# Designing a minibinder against a lipocalin-like protein

The target is a lipocalin-like domain-containing protein from Prolixibacteraceae, possibly a single domain of it.

Target sequence: MKKVFFFLVTVLFSVTAMSQVNFSGSWKLNTSKSELGAEFTMSPKEVIVTQSGNDLKVEKHSEFQGQEINTTNKYTLDGKECINIGFMESEQKSTAVWADDKKSLKITTKFSMGDMGEEMSFVEVYSMNEGNLSIEASTSSSFGEMSETGVYDKQ

Starting binder sequence: MSAKELLEEAIELAKELAKKGGIDDNVIPAIQLVRKVYKEDPDSPPLSKFMKKFIKLLKKYLKEIQ

Structure prediction before any mutation:
Amino acid sequence: MKKVFFFLVTVLFSVTAMSQVNFSGSWKLNTSKSELGAEFTMSPKEVIVTQSGNDLKVEKHSEFQGQEINTTNKYTLDGKECINIGFMESEQKSTAVWADDKKSLKITTKFSMGDMGEEMSFVEVYSMNEGNLSIEASTSSSFGEMSETGVYDKQ
Amino acid sequence: MSAKELLEEAIELAKELAKKGGIDDNVIPAIQLVRKVYKEDPDSPPLSKFMKKFIKLLKKYLKEIQ
């Protein structure tokens, strides 16, 4: 007598949740570790990050030509479009997308120069480097592109 | 106006906006990009076109503040 055994092969799809890097903190620009513009920088001198769950708030303290410039932007970390209202009710449209390993965060912002038929992209990549926050900031338009890397010490 | 004069005007307008109420996150990157491209190709027609539009926008903001 031959007994036939039927094996049900159940394919279990195991999804391993990878931990998101948490960039929360008060961060001060370390110019000696950074790669900045020669005459002035677009990198803030201080960045305050508040990251909790799907929510990210970024406060930037910058200096331009002796003037302090302080901005606050909020994002969701799910790749959905976020709108931040800037000076004079200007709209900035951004997405925040994790790399596959959840170790770097890419924030892409498109800035329309009004209804003048020109757009500018601003891209920031947040990552950690041995306890420092690294922000690689890139800006591009139809006529050129450039980047800086700001490296920040935790305060 | 020359590209140099346009760049200098854009920087001065942005400084005035910062004094009077602030500027958005994208203004400094825009000026930095313009300055870099100006150094590489100061006679670029796309650069000159952008700079004229950018200055017009900054002047509009200054007028609306006042």
């Amino acid at each position: 007598m031959k007994k036939v055994f039927f094996f049900l092969v159940t394919v279990l799809f195991s999804v391993t949740a990878m931990s998101q890097v948490n960039f929360s903190g008060s961060w001060k620009l370390n110019t000696s570790k950074s790669e900045l513009g020669a005459e002035f920088t677009m990198s803030p001198k201080e960045v305050i990050v508040t990251q909790s769950g799907n929510d990210l708030k970024v406060e930037k303290h910058s200096e331009f030509q002796g003037q302090e410039i302080n901005t606050t932007n909020k994002y969701t970390l799910d790749g959905k479009e976020c709108i931040n209202i800037g000076f004079m009710e200007s709209e900035q449209k951004s997405t925040a997308v994790w790399a596959d390993d959840k170790k770097s965060l890419k924030i892409t912002t498109k800035f329309s120069m009004g209804d003048m038929g020109e757009e500018m992209s601003f891209v920031e990549v947040y990552s950690m480097n041995e306890g420092n926050l690294s922000i690689e900031a890139s800006t591009s338009s139809s006529f050129g592109e450039m980047s800086e890397t700001g490296v920040y010490d935790k305060q | 106006m020359s590209a140099k004069e346009l760049l200098e005007e854009a920087i001065e307008l942005a400084k005035e906006l910062a004094k009077k109420g602030g500027i958005d996150d994208n203004v400094i990157p825009a000026i930095q990009l313009v300055r870099k491209v100006y150094k590489e190709d100061p006679d670029s027609p796309p650069l000159s076109k952008f700079m004229k539009k950018f200055i017009k926008l900054l002047k509009k903001y200054l007028k609306e503040i006042q």

Every structure and effect here comes from prediction, and nothing was measured.

## 1. Asn26Gln

Problem: Briefly, what does the binder replacement Asn26Gln do to predicted binding?

Solution: It has no clear effect. Asn26, early in helix 2, rests on the target's Phe111. The longer glutamine keeps that contact and also reaches Met113, but the added reach brings no evident benefit. The starting design remains the baseline.

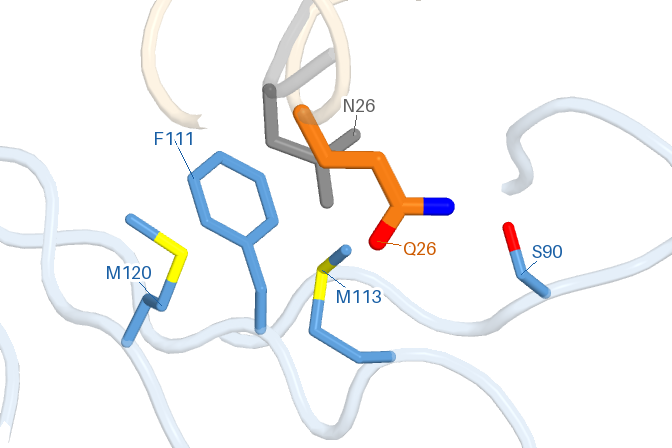
Asn26Gln near the target's Phe111 and Met113, with the old side chain in gray, the new one in orange and target residues in blue. Throughout, dashed lines are the polar contacts of just the one model drawn; the text follows the consensus of the predictions, so the two can differ.

## 2. Ala18Tyr

Problem: What is your best estimate: does Ala18Tyr strengthen, weaken or preserve binding?

Solution: It weakens binding, by this estimate. Ala18 in helix 1 sits against the target's Gln67 and Ile69. Tyrosine adds Phe64, but the binder's Ile23 leaves the target's Ile69, and binder Asp25 loses its hydrogen bond to target Asn73. The ring may be too bulky to fit without shifting its neighbours, so alanine stays.

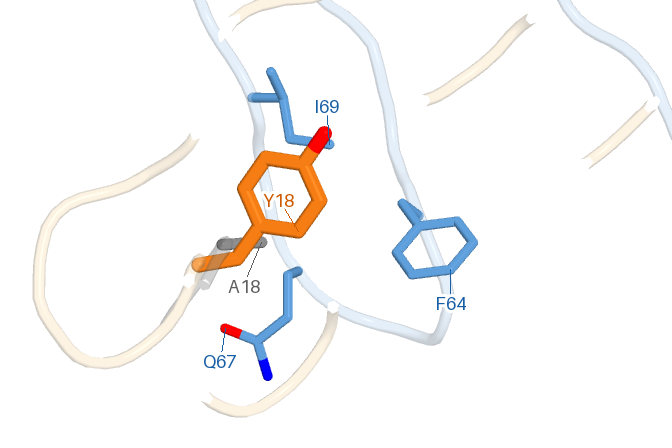
Ala18Tyr with the target's Phe64, Gln67 and Ile69.

## 3. Asp24Met and Gln32Asn

Problem: Is the predicted effect of Asp24Met with Gln32Asn on affinity positive, negative or null?

Solution: Negative. Asp24, in the loop before helix 2, hydrogen-bonds to the target's Ser90 and Phe87 backbone, whereas methionine only leans on Phe87. In helix 2, Gln32 bonds to the target's Glu148 and Phe40 backbone, and the shorter asparagine keeps only the packing against Phe40 and Met146. Lost hydrogen bonds at either site could explain the decline. Neither replacement is kept.

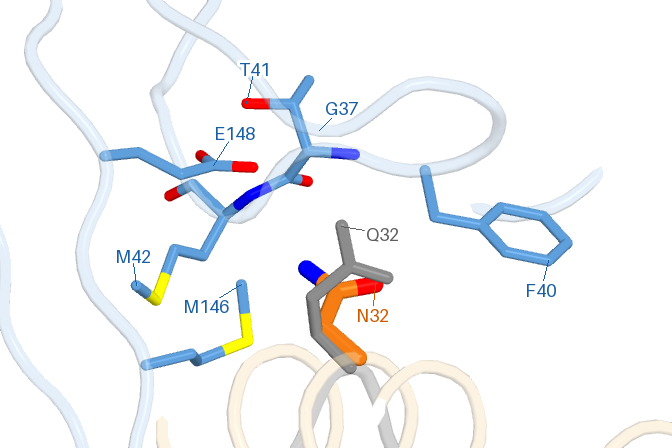
Gln32Asn with the target's Phe40, Met146 and Glu148.

## 4. Ile11Gly and Phe50Ile

Problem: Could Ile11Gly with Phe50Ile boost the binder's predicted affinity?

Solution: No, the pair likely reduces it. Glycine at position 11 in helix 1 all but gives up the target's Gln65, and it also tends to destabilize helices. Phe50 in helix 3 spans the target's Met113, Glu118 and Phe143, while isoleucine reaches only Phe143. Both replacements remove packing surface, so either could be responsible, and both are dropped.

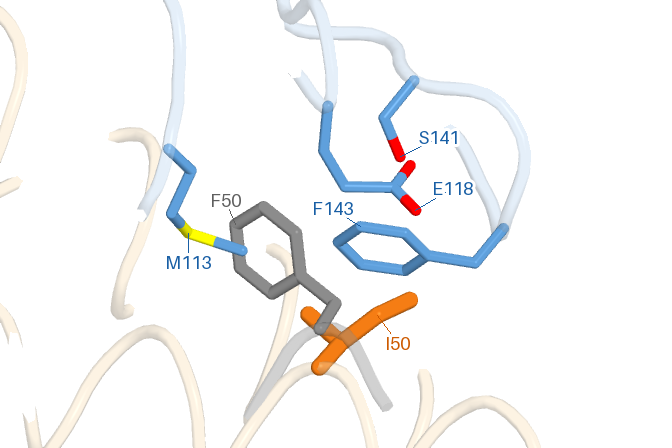
Phe50Ile with the target's Met113, Glu118 and Phe143.

## 5. Pro29Asn

Problem: Say what Pro29Asn does to the modelled interaction.

Solution: It tightens it. Pro29 in helix 2 lies against the target's Met42, Phe122 and Thr139, and asparagine keeps Met42 and Phe122. Nearby, the binder's Gln32 gains packing on the target's Thr41 and Met42. Asparagine adds no contact of its own, so the benefit may come from the backbone: proline lacks the amide hydrogen that helices use, and removing it could let this one settle better. This mutant becomes the baseline.

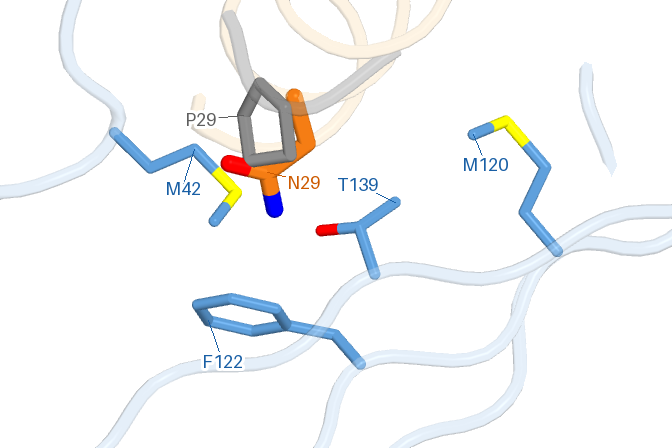
Pro29Asn with the target's Met42, Phe122 and Thr139.

## 6. Lys15Ala and Lys53Ala

Problem: How do Lys15Ala and Lys53Ala together affect predicted binding?

Solution: Hardly at all. In helix 1, alanine touches the target's Gln65 as Lys15 does. In helix 3, Ala53 still meets the target's Met116 but cannot form the salt bridge that Lys53 makes with Glu118. That bridge seems dispensable, perhaps because water competes for the charges. The baseline keeps both lysines.

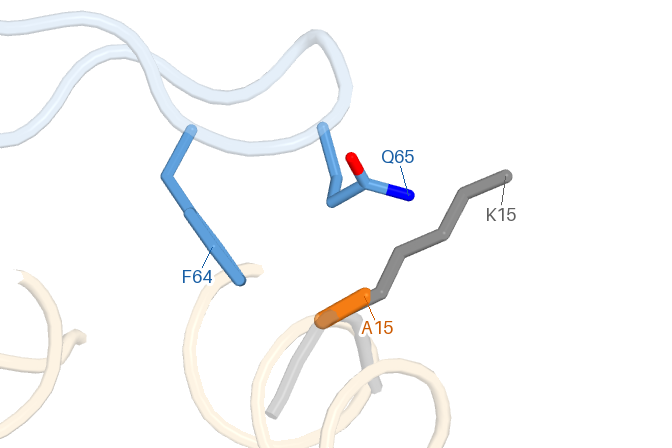
Lys15Ala with the target's Phe64 and Gln65.

## 7. Asp25Gln and Tyr61Glu

Problem: Would you estimate that Asp25Gln with Tyr61Glu strengthens, weakens or preserves binding?

Solution: The pair strengthens it, by this estimate. Asp25, at the start of helix 2, forms a salt bridge with the target's Lys60. Glutamine trades this for hydrogen bonds to the target's Ser62 and Met42 backbone, while packing on Thr71 and bonding to it through its own backbone. A longer amide that both donates and accepts hydrogen bonds plausibly suits these partners.

In helix 3, Glu61 lies against the target's Phe87 and Met88 as tyrosine does, and the binder's Leu57 and Leu58 gain contact with that patch. This mutant alone cannot divide the credit. Both replacements join Asn29 in the new baseline.

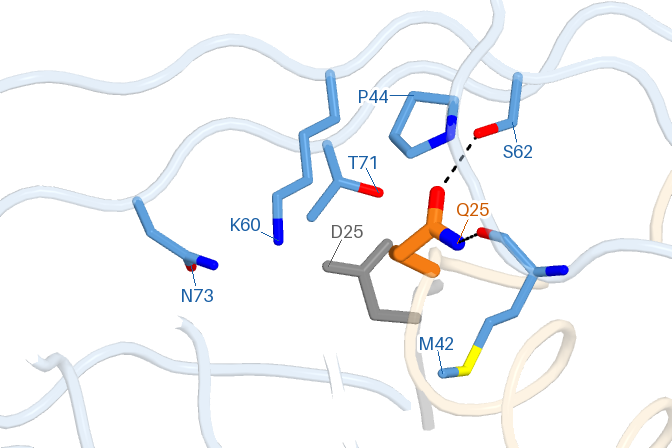
Asp25Gln with the target's Met42, Lys60, Ser62 and Thr71.

## 8. Lys36His and Phe54Leu

Problem: Do Lys36His and Phe54Leu have a positive, negative or null effect on computed affinity?

Solution: About null. In helix 2, histidine keeps the packing of Lys36 on the target's Met146 but loses its hydrogen bond to the Glu145 backbone. In helix 3, leucine only grazes the target's Met113 and Met116, which Phe54 rests against. Neither lost interaction appears essential. The baseline stands.

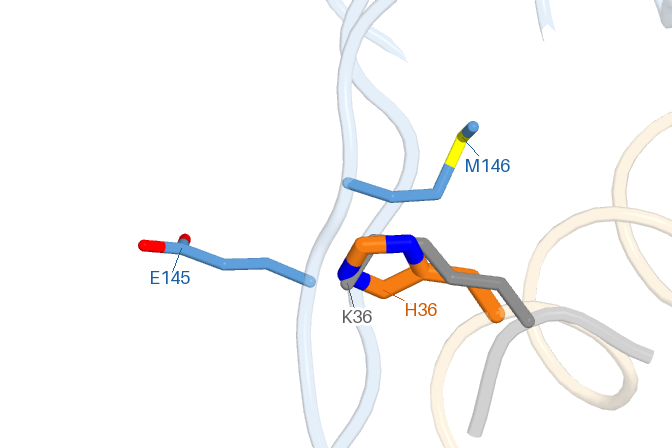
Lys36His with the target's Glu145 and Met146.

## 9. Ala30Ile and Pro46Lys

Problem: Could Ala30Ile with Pro46Lys raise predicted affinity?

Solution: No, binding likely stays level. Ala30 in helix 2 touches the target's Met120, and isoleucine extends to Phe111 and Met113 as well. At position 46 in helix 3, lysine meets the target's Phe143 just as proline does. The hydrophobic patch evidently has room for isoleucine, but the contacts do not explain why filling it gains nothing. Neither replacement is adopted.

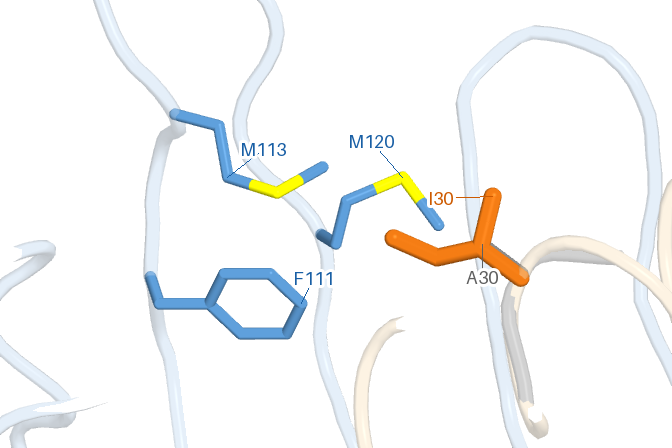
Ala30Ile with the target's Phe111, Met113 and Met120.

## 10. Arg35Tyr

Problem: Say what Arg35Tyr is expected to do to the interaction.

Solution: Nothing notable; the interaction holds. In the baseline, Arg35 in helix 2 packs on the target's Phe40. Tyrosine does the same and also touches Glu39. An arginine's long stem and an aromatic ring can each cover a phenylalanine, which may be all this site needs. Arginine stays.

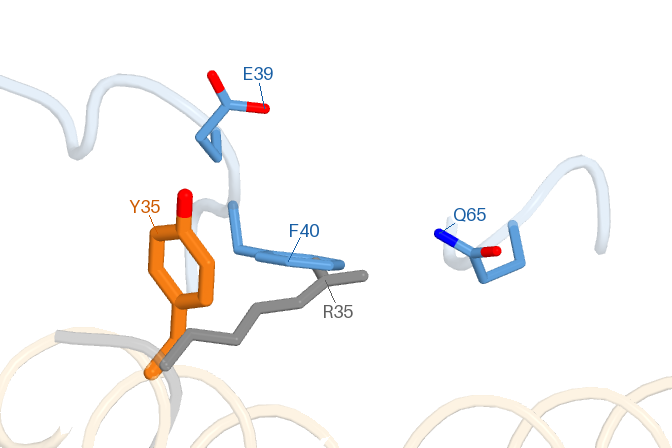
Arg35Tyr with the target's Glu39 and Phe40.

## 11. Pro46Glu

Problem: Briefly, what does Pro46Glu mean for predicted binding?

Solution: No real change. Glutamate takes over the proline's contact between helix 3 and the target's Phe143. With lysine also tolerated in mutant 9, position 46 seems indifferent to charge, probably because the charged tip can point into water. The baseline is unchanged.

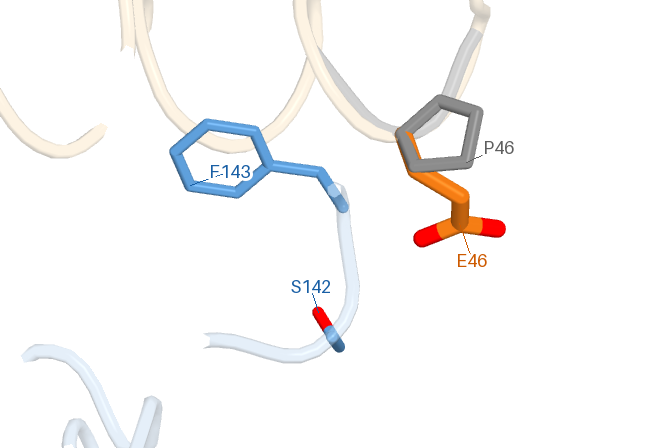
Pro46Glu with the target's Ser142 and Phe143.

## 12. Ala18Thr and Gly22Phe

Problem: By your best estimate, does Ala18Thr with Gly22Phe strengthen, weaken or preserve binding?

Solution: It weakens binding, as modelled. In this baseline, Ala18 touches only the target's Gln67. Threonine adds Phe64 and Ile69, but the binder's Ile23 loses the target's Phe64, and binder Ile11 loses target Gln65. In the loop, Phe22 is scarcely more engaged with the target's Phe87 than glycine is. Crowding at 18 or the loss of a flexible glycine could be the cause. Both replacements are set aside.

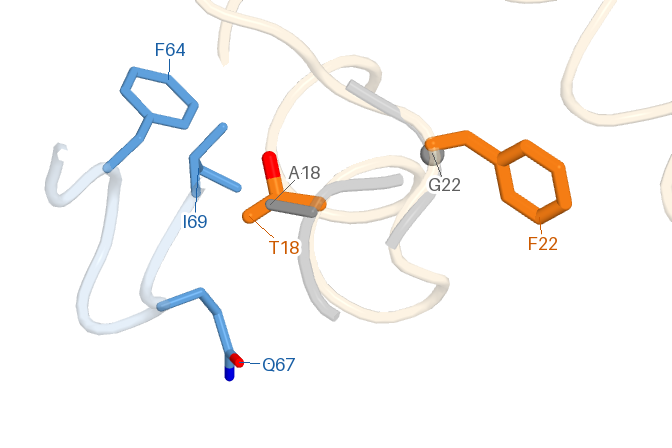
Ala18Thr and Gly22Phe, with the target's Phe64, Gln67 and Ile69.

## 13. Gln25Asp

Problem: Is the effect of Gln25Asp on predicted affinity positive, negative or null?

Solution: Negative. Aspartate restores the salt bridge to the target's Lys60 and still packs on Thr71, but the hydrogen bonds to Met42, Ser62 and Thr71 disappear. Because Glu61 remains in the binder, this reversal isolates position 25 and shows that glutamine itself contributes. Its hydrogen bonds seem worth more here than the charge pair, and Gln25 stays.

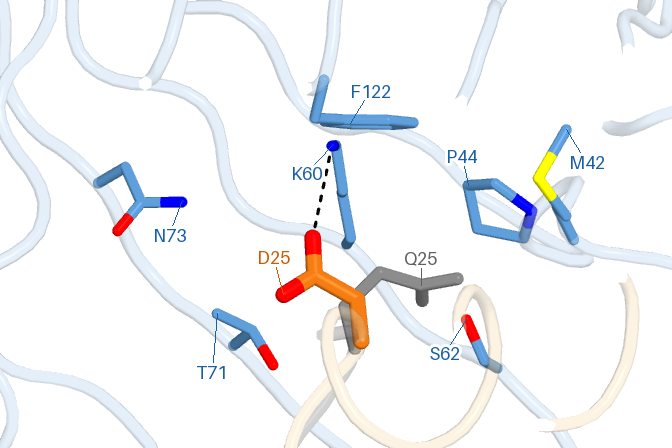
Gln25Asp with the target's Met42, Lys60, Ser62 and Thr71.

## 14. Lys15Gly

Problem: Might Lys15Gly boost affinity in the prediction?

Solution: No, binding likely stays about the same. Glycine gives up nearly all the packing of Lys15 on the target's Gln65, and the binder's Ile11 loses that contact too. Together with the alanine in mutant 6, this suggests that helix 1 gains little from Gln65. Lysine is retained.

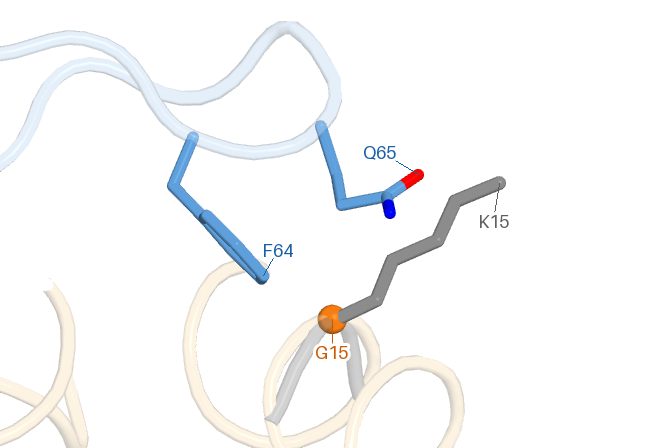
Lys15Gly with the target's Phe64 and Gln65.

## 15. Ile11Val and Phe54Leu

Problem: Say how Ile11Val with Phe54Leu changes the computed interaction.

Solution: The interaction holds, with little change. Valine preserves the contact of Ile11 with the target's Gln65, and Leu54 again only brushes the target's Met113 and Met116. Slightly smaller hydrophobic residues appear acceptable at both positions. With no gain, the baseline stands.

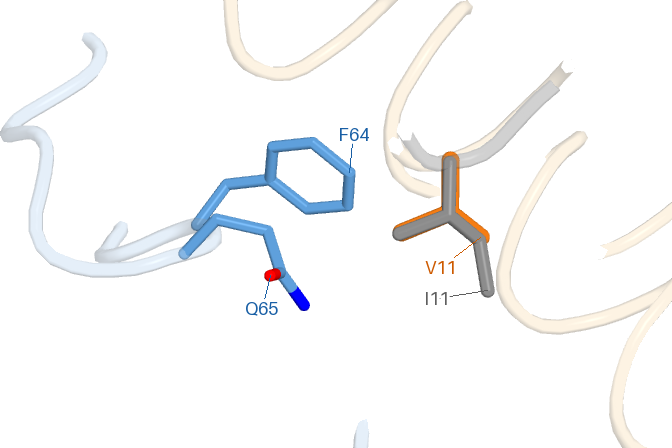
Ile11Val with the target's Phe64 and Gln65.

## 16. Ala18Lys and Leu57Phe

Problem: In short, what do Ala18Lys and Leu57Phe do to predicted binding?

Solution: They impair it severely. Lys18 keeps the target's Gln67, adds Ile69 and hydrogen-bonds to the Glu68 backbone. Leu57 in helix 3 nestles among the target's Phe87, Met88, Met113, Gly114 and Met116, whereas phenylalanine retains only Met113. The binder's Gln25 also loses its bond to the target's Ser62. A rigid ring may fit poorly where leucine sits, but every mutant with a larger residue 18 has fared worse, so the blame cannot be assigned. Neither replacement is kept.

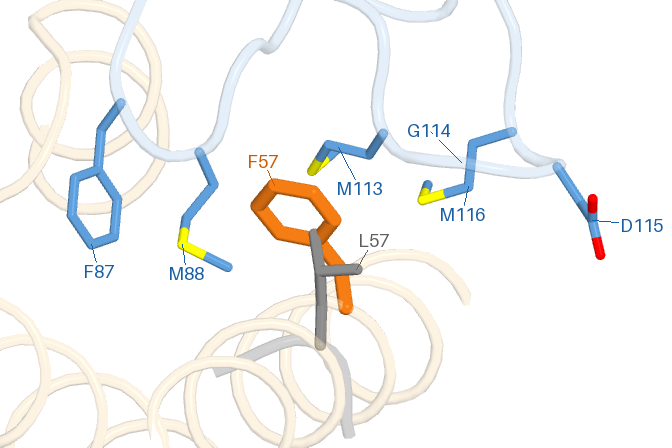
Leu57Phe with the target's Phe87, Met88, Met113, Gly114 and Met116.

## 17. Leu17Asn

Problem: Can you estimate whether Leu17Asn strengthens, weakens or preserves binding?

Solution: It preserves it, by this estimate. Leu17 in helix 1 packs on the target's Phe87, while the polar asparagine makes no lasting contact with the target. The binder's Val27, Leu57 and Leu58 also cover that ring in the baseline, which may make Leu17 redundant. Leucine remains.

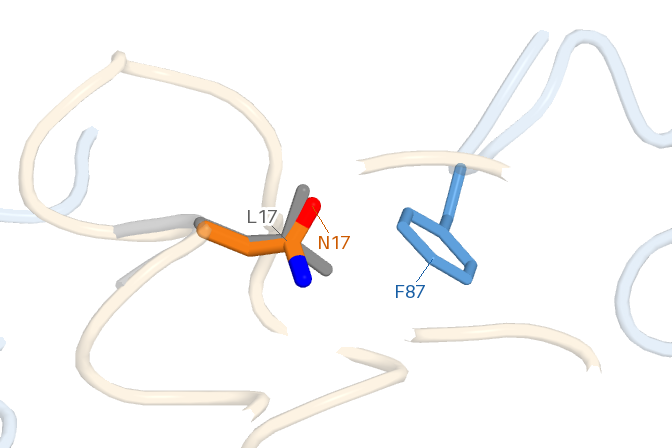
Leu17Asn with the target's Phe87.

## 18. Lys19Thr and Lys36Met

Problem: Is the expected effect of Lys19Thr with Lys36Met on affinity positive, negative or null?

Solution: Essentially null. In helix 1, threonine keeps the contact of Lys19 with the target's Gln67. Methionine at 36, like histidine earlier, packs on the target's Met146 without bonding to the Glu145 backbone. Neither site seems to need a positive charge, and the baseline is retained.

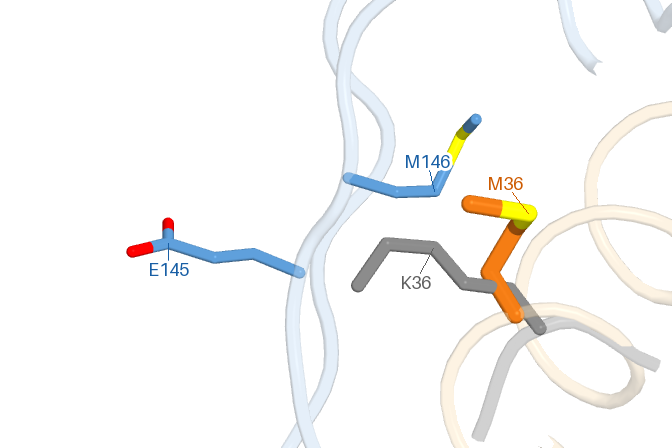
Lys36Met with the target's Glu145 and Met146.

## What this target wants from a binder

The best design is mutant 7, which carries Pro29Asn, Asp25Gln and Tyr61Glu. It is predicted to bind far better than the starting design, with a confidently modelled interface.

Final binder sequence: MSAKELLEEAIELAKELAKKGGIDQNVINAIQLVRKVYKEDPDSPPLSKFMKKFIKLLKKELKEIQ

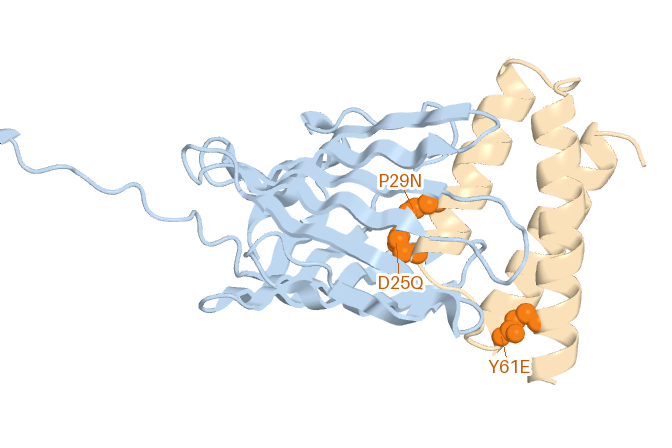
The final complex, with the target in pale blue, the binder in pale orange and the side chains that differ from the start as orange spheres.

The clearest evidence lies in helix 2. The predictions favor glutamine over aspartate at binder position 25, where it hydrogen-bonds to the target's Ser62 and Met42 backbone. They favor asparagine over proline at 29, against the target's Met42 and Phe122. Glu61 is carried along, with its own contribution unknown.

Hydrophobic packing supplies much of the remaining interface. The binder's Leu33, Val34, Val37 and Leu47 gather around the target's Phe143, though none is varied here. The predictions support keeping the binder's aromatic Phe50 there too, its aliphatic Leu57 among the target's methionines, and its hydrogen-bonding Asp24 and Gln32, although each of these is tested only in a double mutant.

The predictions also favor a small residue at binder position 18 and, less certainly, glycine at 22. Positions 15, 17, 19, 26, 30, 35, 36, 46, 53 and 54 tolerate the replacements tried. Avoid bulk at 18 and proline at 29, and do not assume that an extra contact or a salt bridge will improve predicted binding.